The target is a BEN domain-containing protein from Ixodidae, possibly just one domain of it, with this sequence: MQVHLGSDIHIPADKWQRLIDEPKDTLFVRKAAKAIWGLQNLYNRSITGTACRRYLYKGGGPGTSVKKALTPTKLQALKSAFEQHLEKYPSKVQNTKRRSNVNRYLADMLKVLKR

The starting antibody Fv, numbered sequentially along each chain, is: VH: EVQLQESGPSLVKPSQTLSLTCSVTGDSGSRLYLSWIRKFPGNKLEYMGYIFFGGTTNYHPSLKSRISITRDTSKNQYYLQLNSVTTEDTATYYCASFLLDVWGAGTTVTVSS VL: DIVLTQSPATLSVTPGDSVSLSCRASQSVRDYLHWYQQKSHESPRLLIKYASTLESGIPSRFSGSGSGTDFTLSINSVETEDFGMYFCQQRLSSPWTFGGGTKLEIK

Here is the predicted structure of the unmutated complex.
């Protein structure tokens, strides 16, 4: 059984059950990323592929871009899922602040993943 | 906090269509996955299906040919339609959140001639 | 379909007794097994999720254990408010299914 997250992105219903029961923002984002991309597809990634966009300012060759961007439709699906998490788990922290942290939580997780 | 309330007829004749409404109030109504569950006489519970806020549905295989779960996004209401009912469809019908941690009060429907 | 068999069907106890209710699955549900209480004229109430995690607001006298196919709901020192029906539910495999229930009643 599959659950639709938007943008034609689906995850298994058993994973969604665990995910939506996660009250912590940081853990939700990490679990959602693993469910949406799969752990293997998160290695050597960055949110925007910043190295690719910024190599125009470097004297280095093509090999200076070592990280591929996260898939935009999957990133949007994660952010849509995060909206459901915000609705289930209100906090004293404003939701605009909580949303602004999503990219940082993703970046931190991606840095820890090595192959 | 989210609150759920079922409404609809308490008596339906065999072969007719059973139609129920779940009204959602509270902070998170527009993003709720909504489930329908029924409890038969004798305390047997059956998970009937759900609707995702984007409109995708999932139905119990034994009901798939007769069931429809729909939503009116402007009214924050969800609908259960069960076609061609028999006396075996007599039950208390509940709407609930996806993880069944929030339930409506339930509405009892008798199918009888 | 995964069949959940609850036993006993009825359990008669005196307030203050400690009791255990059994739920057995026809095949593994891992820890995707949840417990509900339903008192007369009320809707079901979630007690335990994922076999052993106590839902917020549920008294600590309730606990759950087990994994795979064999699960137990325990109530330490039953109170008069605890009498009613108890259901287990699995949410690993579609269709999601409930057990037949155990009635907890006063002796």
């Amino acid at each position: 059984m599959q659950v639709h997250l938007g943008s034609d992105i689906h995850i298994p219903a058993d994973k969604w059950q665990r995910l939506i029961d996660e009250p912590k923002d940081t853990l939700f984002v990490r679990k959602a990323a693993k469910a949406i991309w799969g752990l293997q597809n998160l290695y050597n990634r960055s949110i925007t592929g910043t190295a690719c966009r910024r190599y125009l300012y470097k004297g280095g060759g093509p090999g200076t871009s070592v990280k591929k961007a996260l898939t935009p439709t999957k990133l949007q699906a994660l952010k849509s899922a995060f909206e459901q998490h915000l609705e289930k788990y209100p906090s004293k922290v404003q939701n605009t602040k909580r949303r602004s942290n999503v990219n940082r939580y993703l970046a931190d997780m991606l840095k820890v993943l090595k192959r | 906090e989210v609150q759920l309330q079922e409404s609809g007829p308490s008596l339906v004749k065999p072969s007719q269509t059973l139609s129920l409404t779940c009204s959602v109030t509270g902070d998170s109504g527009s993003r709720l996955y909504l489930s329908w569950i029924r409890k038969f006489p004798g305390n047997k519970l059956e998970y009937m299906g759900y609707i995702f806020f984007g409109g995708t549905t999932n139905y119990h295989p034994s009901l798939k040919s007769r069931i429809s779960i729909t939503r009116d996004t402007s009214k924050n209401q969800y609908y259960l339609q069960l076609n061609s009912v028999t006396t075996e469809d007599t039950a208390t019908y509940y709407c609930a959140s996806f993880l069944l941690d929030v339930w409506g009060a339930g509405t009892t429907v008798t199918v009888s001639s | 379909d995964i069949v959940l068999t609850q036993s006993p069907a009825t359990l008669s106890v005196t307030p203050g007794d400690s009791v255990s209710l059994s739920c057995r699955a026809s095949q593994s549900v891992r820890d995707y097994l949840h417990w509900y209480q339903q008192k007369s004229h009320e809707s079901p109430r979630l007690l335990i999720k994922y076999a052993s995690t106590l839902e917020s607001g549920i008294p600590s006298r309730f606990s759950g254990s087990g994994s795979g196919t064999d699960f137990t709901l325990s109530i330490n020192s039953v109170e008069t408010e605890d009498f009613g029906m108890y259901f287990c539910q699995q949410r690993l495999s579609s269709p999601w299914t409930f057990g037949g229930g155990t009635k907890l009643e006063i002796k």

Every structure and binding effect here is a model prediction, and experiments might show something different.

We begin with heavy-chain S28->N, which, going by the predictions, appears to be neutral for binding. Serine in this CDR-H1 position rests against the target's E87, and asparagine does the same. One small polar side chain seems about as good as the other, so the starting design remains our template, the design on which we make the next mutation.

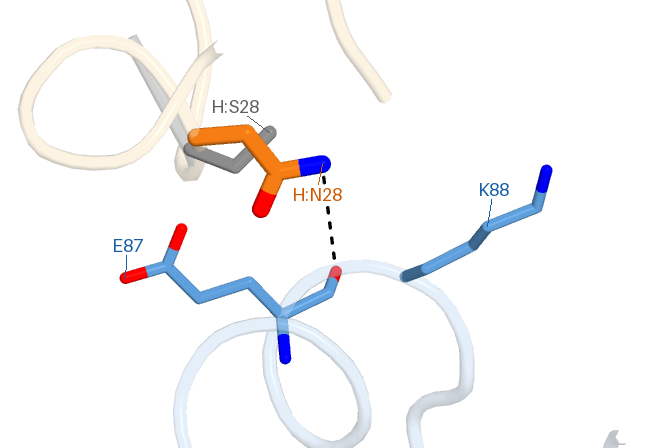
Heavy-chain S28->N near the target's E87 and K88, with the old side chain gray, the new one orange and target residues blue. Only one of the repeated predictions is pictured each time, with dashes for its possible hydrogen bonds; the text goes by what most predictions agree on, which may be fewer bonds.

Round two pairs heavy-chain L99->N / light-chain Y32->F, and predicted binding goes up. In CDR-H3, leucine lay against the target's Q17 and I20. Asparagine stays against Q17 and adds hydrogen bonds to its backbone and to D21, plausibly a better match for this polar stretch of helix. In CDR-L1, phenylalanine gives up tyrosine's hydrogen bond to the target's D14 backbone but still covers D14, Q17 and R18. Meanwhile, the target's D21 loses its salt bridge with light-chain K49 and now has the like-charged heavy-chain D101 nearby. We can't divide the credit, and both mutations enter the template.

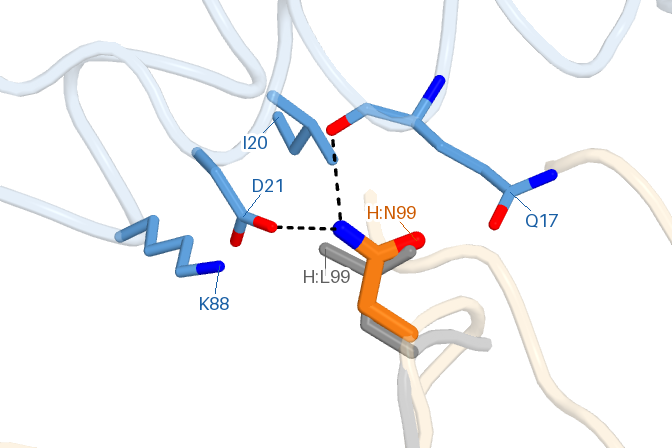
Heavy-chain L99->N with the target's Q17, I20, D21 and K88.

Next, light-chain R91->T is predicted to strongly disfavor complex formation. This CDR-L3 arginine both hydrogen-bonds to the target's Q17 and lies against it. Threonine keeps the hydrogen bonds but loses the packing. Heavy-chain N99 also stops packing there, although light-chain Y50 starts to. The inference is that Q17 needs a snug enclosure as well as polar partners. We keep the arginine.

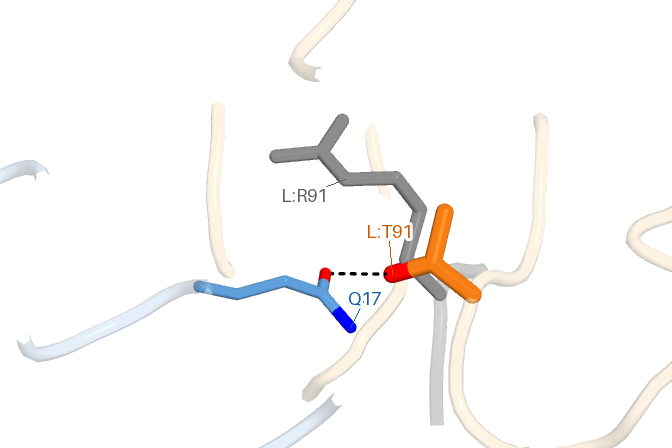
Light-chain R91->T beside the target's Q17.

With heavy-chain D27->N / light-chain H34->N, the modelled affinity is lower than the template's. Position 27 only grazes the target's E87, before and after. The histidine brushed the target's Q17, whereas its replacement has no lasting contact, and light-chain F32 comes off Q17 too. Light-chain K49 regains its salt bridge with D21, but that evidently isn't enough. Looser packing around Q17 may again be the cost, though neither mutation is tested alone. The template stands.

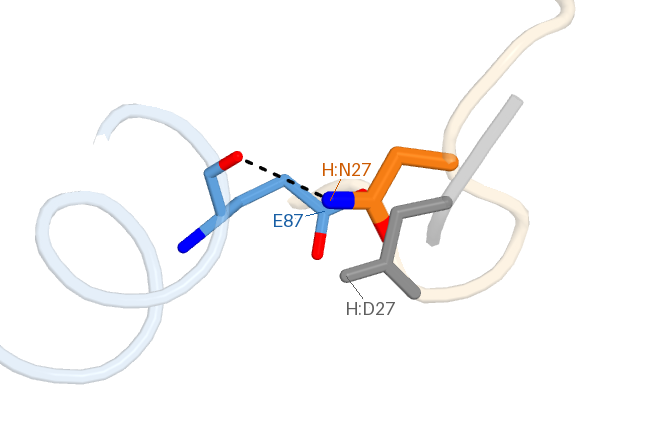
Heavy-chain D27->N near the target's E87.

In the model, heavy-chain N99->Q appears to compromise binding severely. Glutamine offers the same amide as asparagine on a side chain one carbon longer. Yet the hydrogen bonds to the target's Q17 and D21 vanish, the residue only skims Q17 and K88, and the antibody sits in a different pose. Reach seems to matter here as much as the chemical group, and asparagine stays.

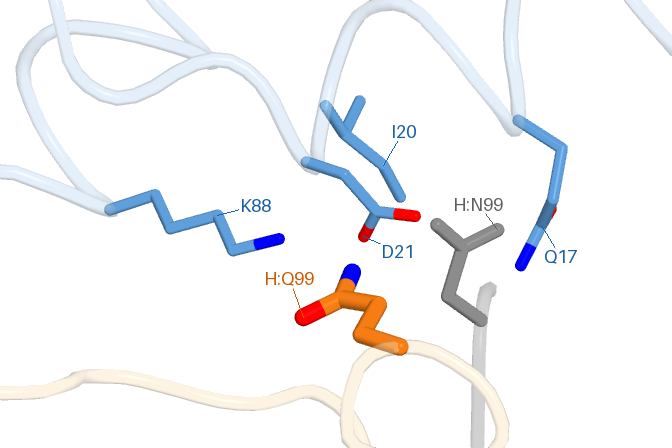
Heavy-chain N99->Q with the target's Q17, I20, D21 and K88.

Now to the framework and light-chain K49->E: predicted binding goes sharply down. In the template, the lysine makes only glancing contact with the target's D21. The variant cannot be placed on the target with confidence, so we have no new contacts to read. A reasonable guess is repulsion, since glutamate would add negative charge beside D21, which already has heavy-chain D101 nearby. We leave it behind.

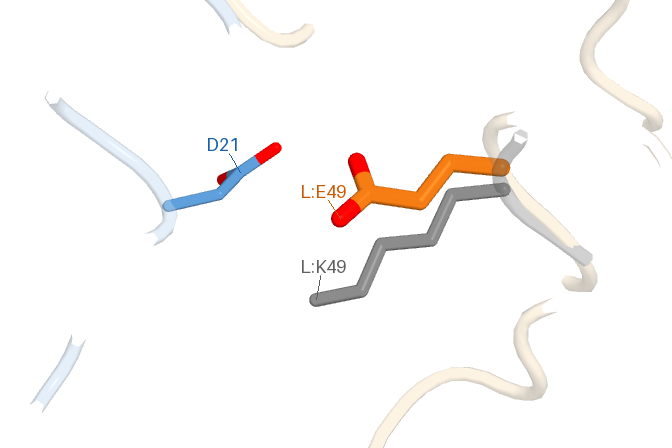
Light-chain K49->E near the target's D21, with the variant laid onto the earlier design's pose.

Heavy-chain Y33->D likely disfavors complex formation, and by a wide computed margin. This CDR-H1 tyrosine lies across the target's V3, W16 and Q84, linking a strand and two helices. With aspartate, no reliable pose emerges. Presumably a short, charged side chain cannot replace an aromatic ring on this partly hydrophobic surface. Tyrosine is retained.

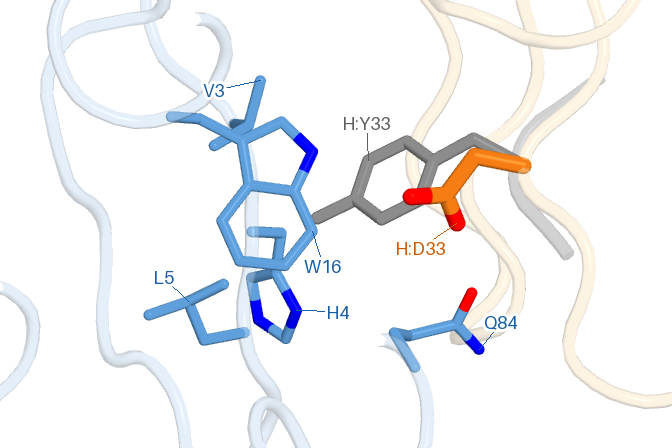
Heavy-chain Y33->D, laid onto the earlier design's pose, with the target's V3, H4, L5, W16 and Q84.

For light-chain Y50->F, the predicted affinity is about the same as the template's. The CDR-L2 tyrosine hydrogen-bonds to the target's D21 and Q17 backbone while resting on R18 and D21. Phenylalanine loses those bonds, but its ring contacts all three residues. Heavy-chain N99 also lets go of D21, and light-chain K49 steps in with packing and a salt bridge. The hydroxyl looks dispensable, perhaps because D21 can trade partners. With nothing gained, we keep tyrosine.

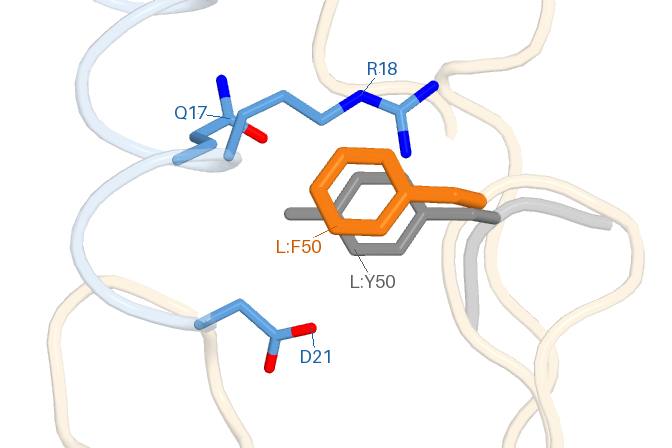
Light-chain Y50->F with the target's Q17, R18 and D21.

According to the predictions, light-chain F32->I appears to weaken binding. Phenylalanine spreads over the target's D14, Q17 and R18, while isoleucine hardly reaches Q17 and R18 and misses D14. Tyrosine covered the same residues as phenylalanine, which suggests that this spot wants a broad, flat ring and that hydrophobicity alone won't do. The template is unchanged.

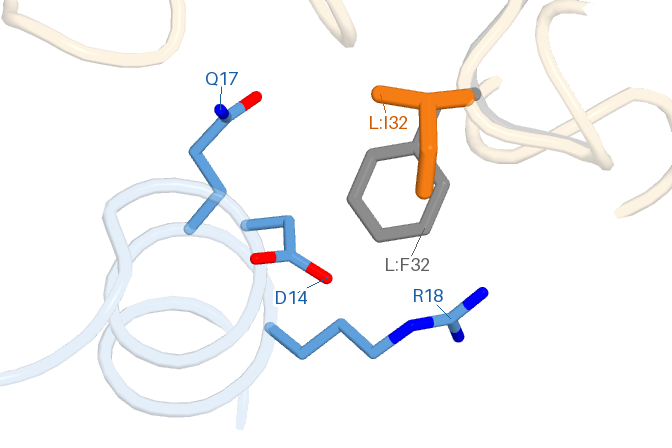
Light-chain F32->I with the target's D14, Q17 and R18.

Round ten brings us back to CDR-H1 with heavy-chain G26->S, and computed binding goes up. Glycine had no steady contact with the target, whereas serine hydrogen-bonds to E87. A small hydroxyl donor suits a carboxylate, and it probably helps by adding a bond with very little bulk. This variant becomes the template.

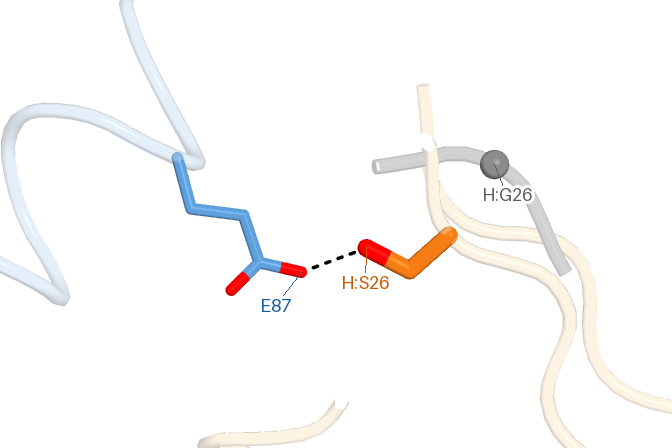
Heavy-chain G26->S beside the target's E87.

Heavy-chain N58->R / D101->L is expected to heavily disfavor complex formation. N58, in CDR-H2, has only a slight contact with the target's M1. D101, in CDR-H3, sits near the like-charged D21 but forms a salt bridge with the target's K88. The variant yields no dependable pose. Leucine would remove the salt bridge along with the repulsion, and arginine would bring bulk and charge near M1. Either could be responsible, and we take neither forward.

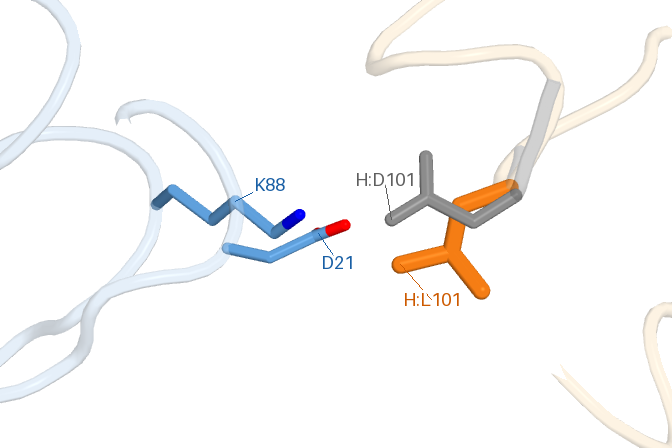
Heavy-chain D101->L, laid onto the earlier design's pose, with the target's D21 and K88.

The heavy-chain L32->Q / light-chain D31->N variant has a far lower modelled affinity than the template. The leucine was only in light contact with the target's Q84 and E87, while the CDR-L1 aspartate formed a salt bridge with R18. Here too the model settles on no trustworthy arrangement. Neutralizing R18's partner is a plausible cause, but a polar residue replacing leucine could also disturb CDR-H1. Both mutations are set aside.

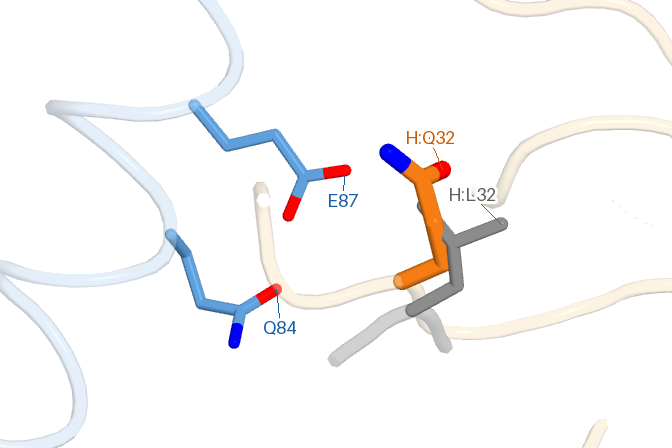
Heavy-chain L32->Q, laid onto the earlier design's pose, with the target's Q84 and E87.

By the same computation, heavy-chain F53->E / light-chain K49->H appears to compromise binding badly. The CDR-H2 phenylalanine rested on the target's Q84, and the lysine was just within reach of D21. The variant's position on the target is too uncertain to interpret. Glutamate would put negative charge by a helix that already carries E83 and E87, and histidine would remove most of the positive charge at position 49. We can't separate those effects, and the template stays.

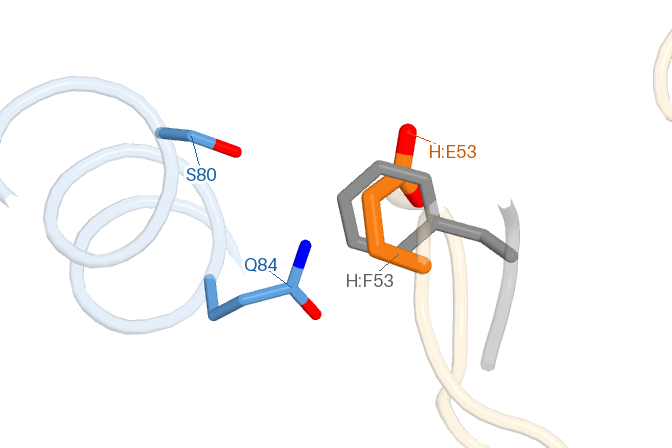
Heavy-chain F53->E, laid onto the earlier design's pose, with the target's S80 and Q84.

On to heavy-chain Y50->W in CDR-H2, where predicted binding goes down. Tyrosine only brushed the target's Q2, V3 and H4. Tryptophan presses against M1 and V3, and heavy-chain F52 gains contact with V3 and W16. But heavy-chain Y33 comes off V3, and heavy-chain R31 loses its hydrogen bonds to the target's S80 and Q84. The larger ring seems to make its contacts at the expense of CDR-H1, so we keep tyrosine.

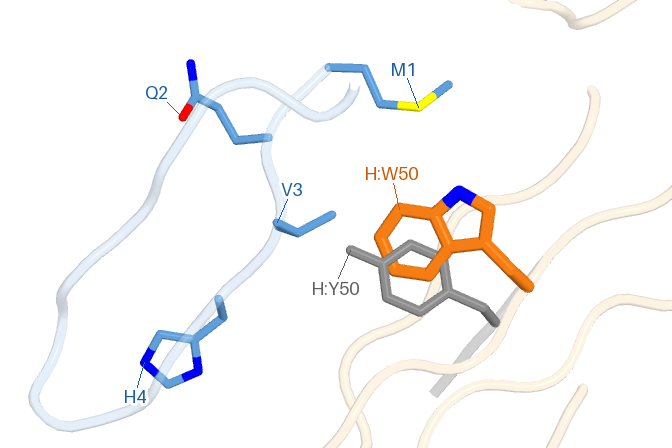
Heavy-chain Y50->W with the target's M1, Q2, V3 and H4.

Heavy-chain N99->L / light-chain D31->N likely disfavors complex formation, with a large predicted drop. No convincing pose is found. Leucine cannot make asparagine's hydrogen bonds to the target's Q17 and D21, and the light-chain mutation removes the charge that pairs with R18. The starting design did form an interface with leucine at 99, and D31->N has now appeared in two steep losses. That casts suspicion on losing the aspartate, without isolating it. Neither mutation is kept.

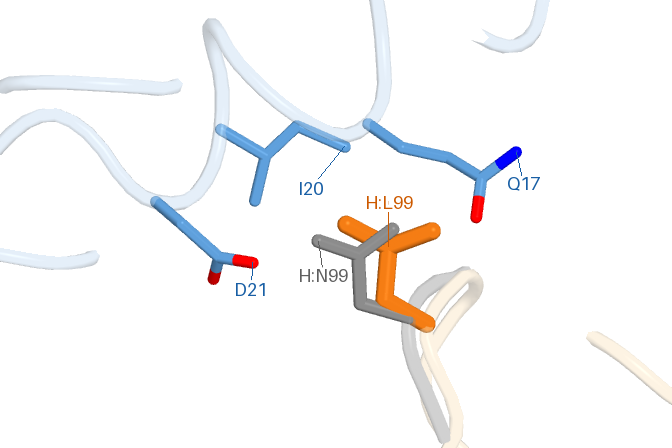
Heavy-chain N99->L, laid onto the earlier design's pose, with the target's Q17, I20 and D21.

With heavy-chain Y33->W / light-chain Y50->V, the computed affinity falls far below the template's, and the pose is undetermined. Heavy-chain Y33 was contacting the target's V3, W16 and Q84 and hydrogen-bonding to the H4 backbone. Tryptophan lacks that hydroxyl and may be too large. Light-chain Y50 lay on R18 and D21, with hydrogen bonds to Q17 and D21. Phenylalanine was tolerated there, but valine gives up the ring as well. Either change might explain the result, and both tyrosines stay.

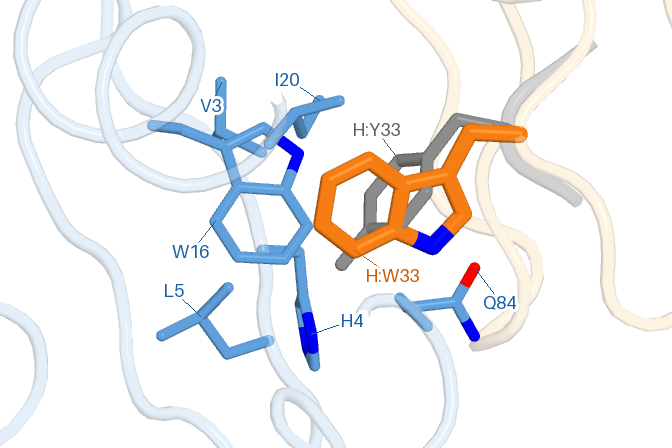
Heavy-chain Y33->W, laid onto the earlier design's pose, with the target's V3, H4, L5, W16, I20 and Q84.

In the predictions, heavy-chain F53->Q / N99->K appears to compromise binding greatly, again leaving no credible pose. Glutamine removes the ring that lay on the target's Q84. Lysine might look like a good partner for the target's D21, but it is much longer than the asparagine that fitted against Q17, I20 and D21. That would agree with what we saw for glutamine at 99, though the change at 53 could contribute too. We hold on to the template.

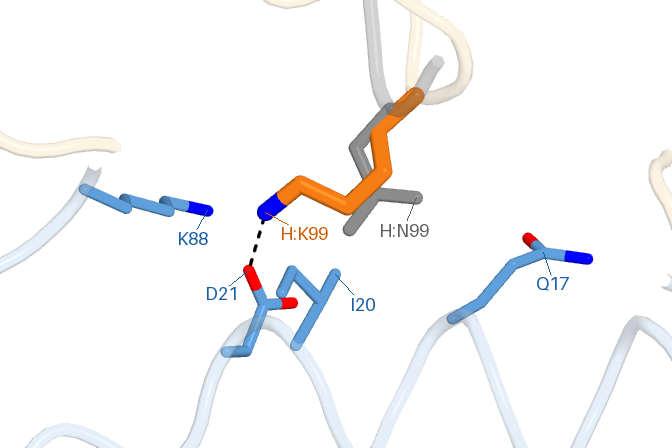
Heavy-chain N99->K with the target's Q17, I20, D21 and K88.

Round eighteen is heavy-chain R31->Y / L34->W, and predicted binding goes up. Arginine hydrogen-bonded to the target's S80 and, through its own backbone, to Q84. Tyrosine instead lies against Q84 and E87. Position 34 has no steady target contact with either side chain, so any effect there is probably indirect. Around them, heavy-chain V2 now touches E87, the heavy-chain D27 backbone hydrogen-bonds to E87, and heavy-chain S30 bonds to the E83 backbone, while heavy-chain Y33 and F53 leave Q84. CDR-H1 seems to reseat itself along this helix. We can't credit either mutation alone, and both are carried forward.

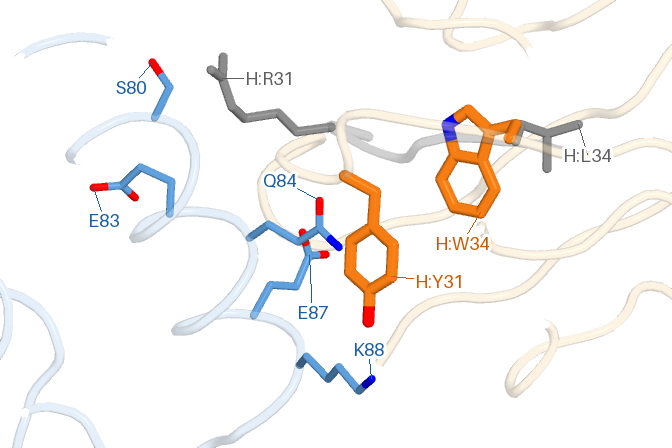
Heavy-chain R31->Y / L34->W with the target's S80, E83, Q84, E87 and K88.

That gives us the best design overall, with heavy-chain G26->S / R31->Y / L34->W / L99->N and light-chain Y32->F. It is predicted to bind far better than the start, with a confidently modelled interface. Its sequence is: VH: EVQLQESGPSLVKPSQTLSLTCSVTSDSGSYLYWSWIRKFPGNKLEYMGYIFFGGTTNYHPSLKSRISITRDTSKNQYYLQLNSVTTEDTATYYCASFNLDVWGAGTTVTVSS VL: DIVLTQSPATLSVTPGDSVSLSCRASQSVRDFLHWYQQKSHESPRLLIKYASTLESGIPSRFSGSGSGTDFTLSINSVETEDFGMYFCQQRLSSPWTFGGGTKLEIK

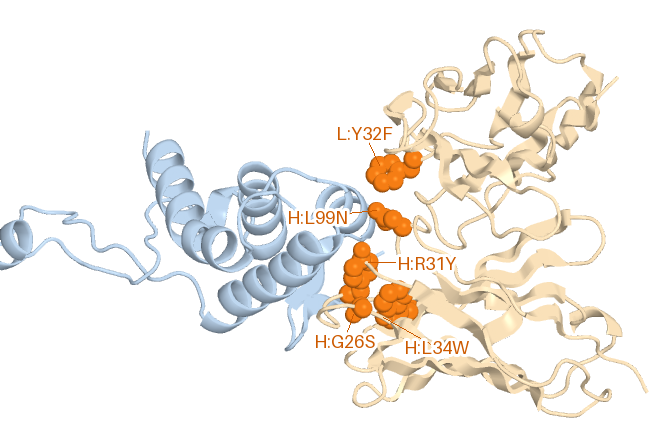
The whole final complex, with the target pale blue, the antibody pale orange and side chains that differ from the start as orange spheres.

So what does this target want from a binder? On its helix from D14 to D21, the predictions favor a close fit around Q17, with a long arginine at light-chain 91 and a short asparagine at heavy-chain 99. They favor aromatic rings at light-chain 32 and 50, where the hydroxyls seem optional. The favored designs also keep light-chain R30 opposite D14, light-chain D31 opposite R18 and light-chain K49 near D21.

On the target's helix from E83 to K88, the predictions favor small hydrogen-bond donors around E87, as heavy-chain S26, S28 and S30 provide. The best design also has heavy-chain Y31 on Q84 and E87, introduced together with W34, and it keeps heavy-chain D101 paired with K88. Toward the target's N-terminal strand and W16, it presents aromatic side chains: heavy-chain Y33 on V3 and H4, F52 along H4 to G6, and F98 across V3, W16, Q17 and I20.

The predictions argue against shortening light-chain 91, lengthening heavy-chain 99, replacing the ring at light-chain 32 with a branched side chain, enlarging heavy-chain 50, and putting an acid at light-chain 49 or heavy-chain 33. They also suggest caution about removing the salt bridges to the target's R18 and K88, although those were only ever changed alongside another mutation.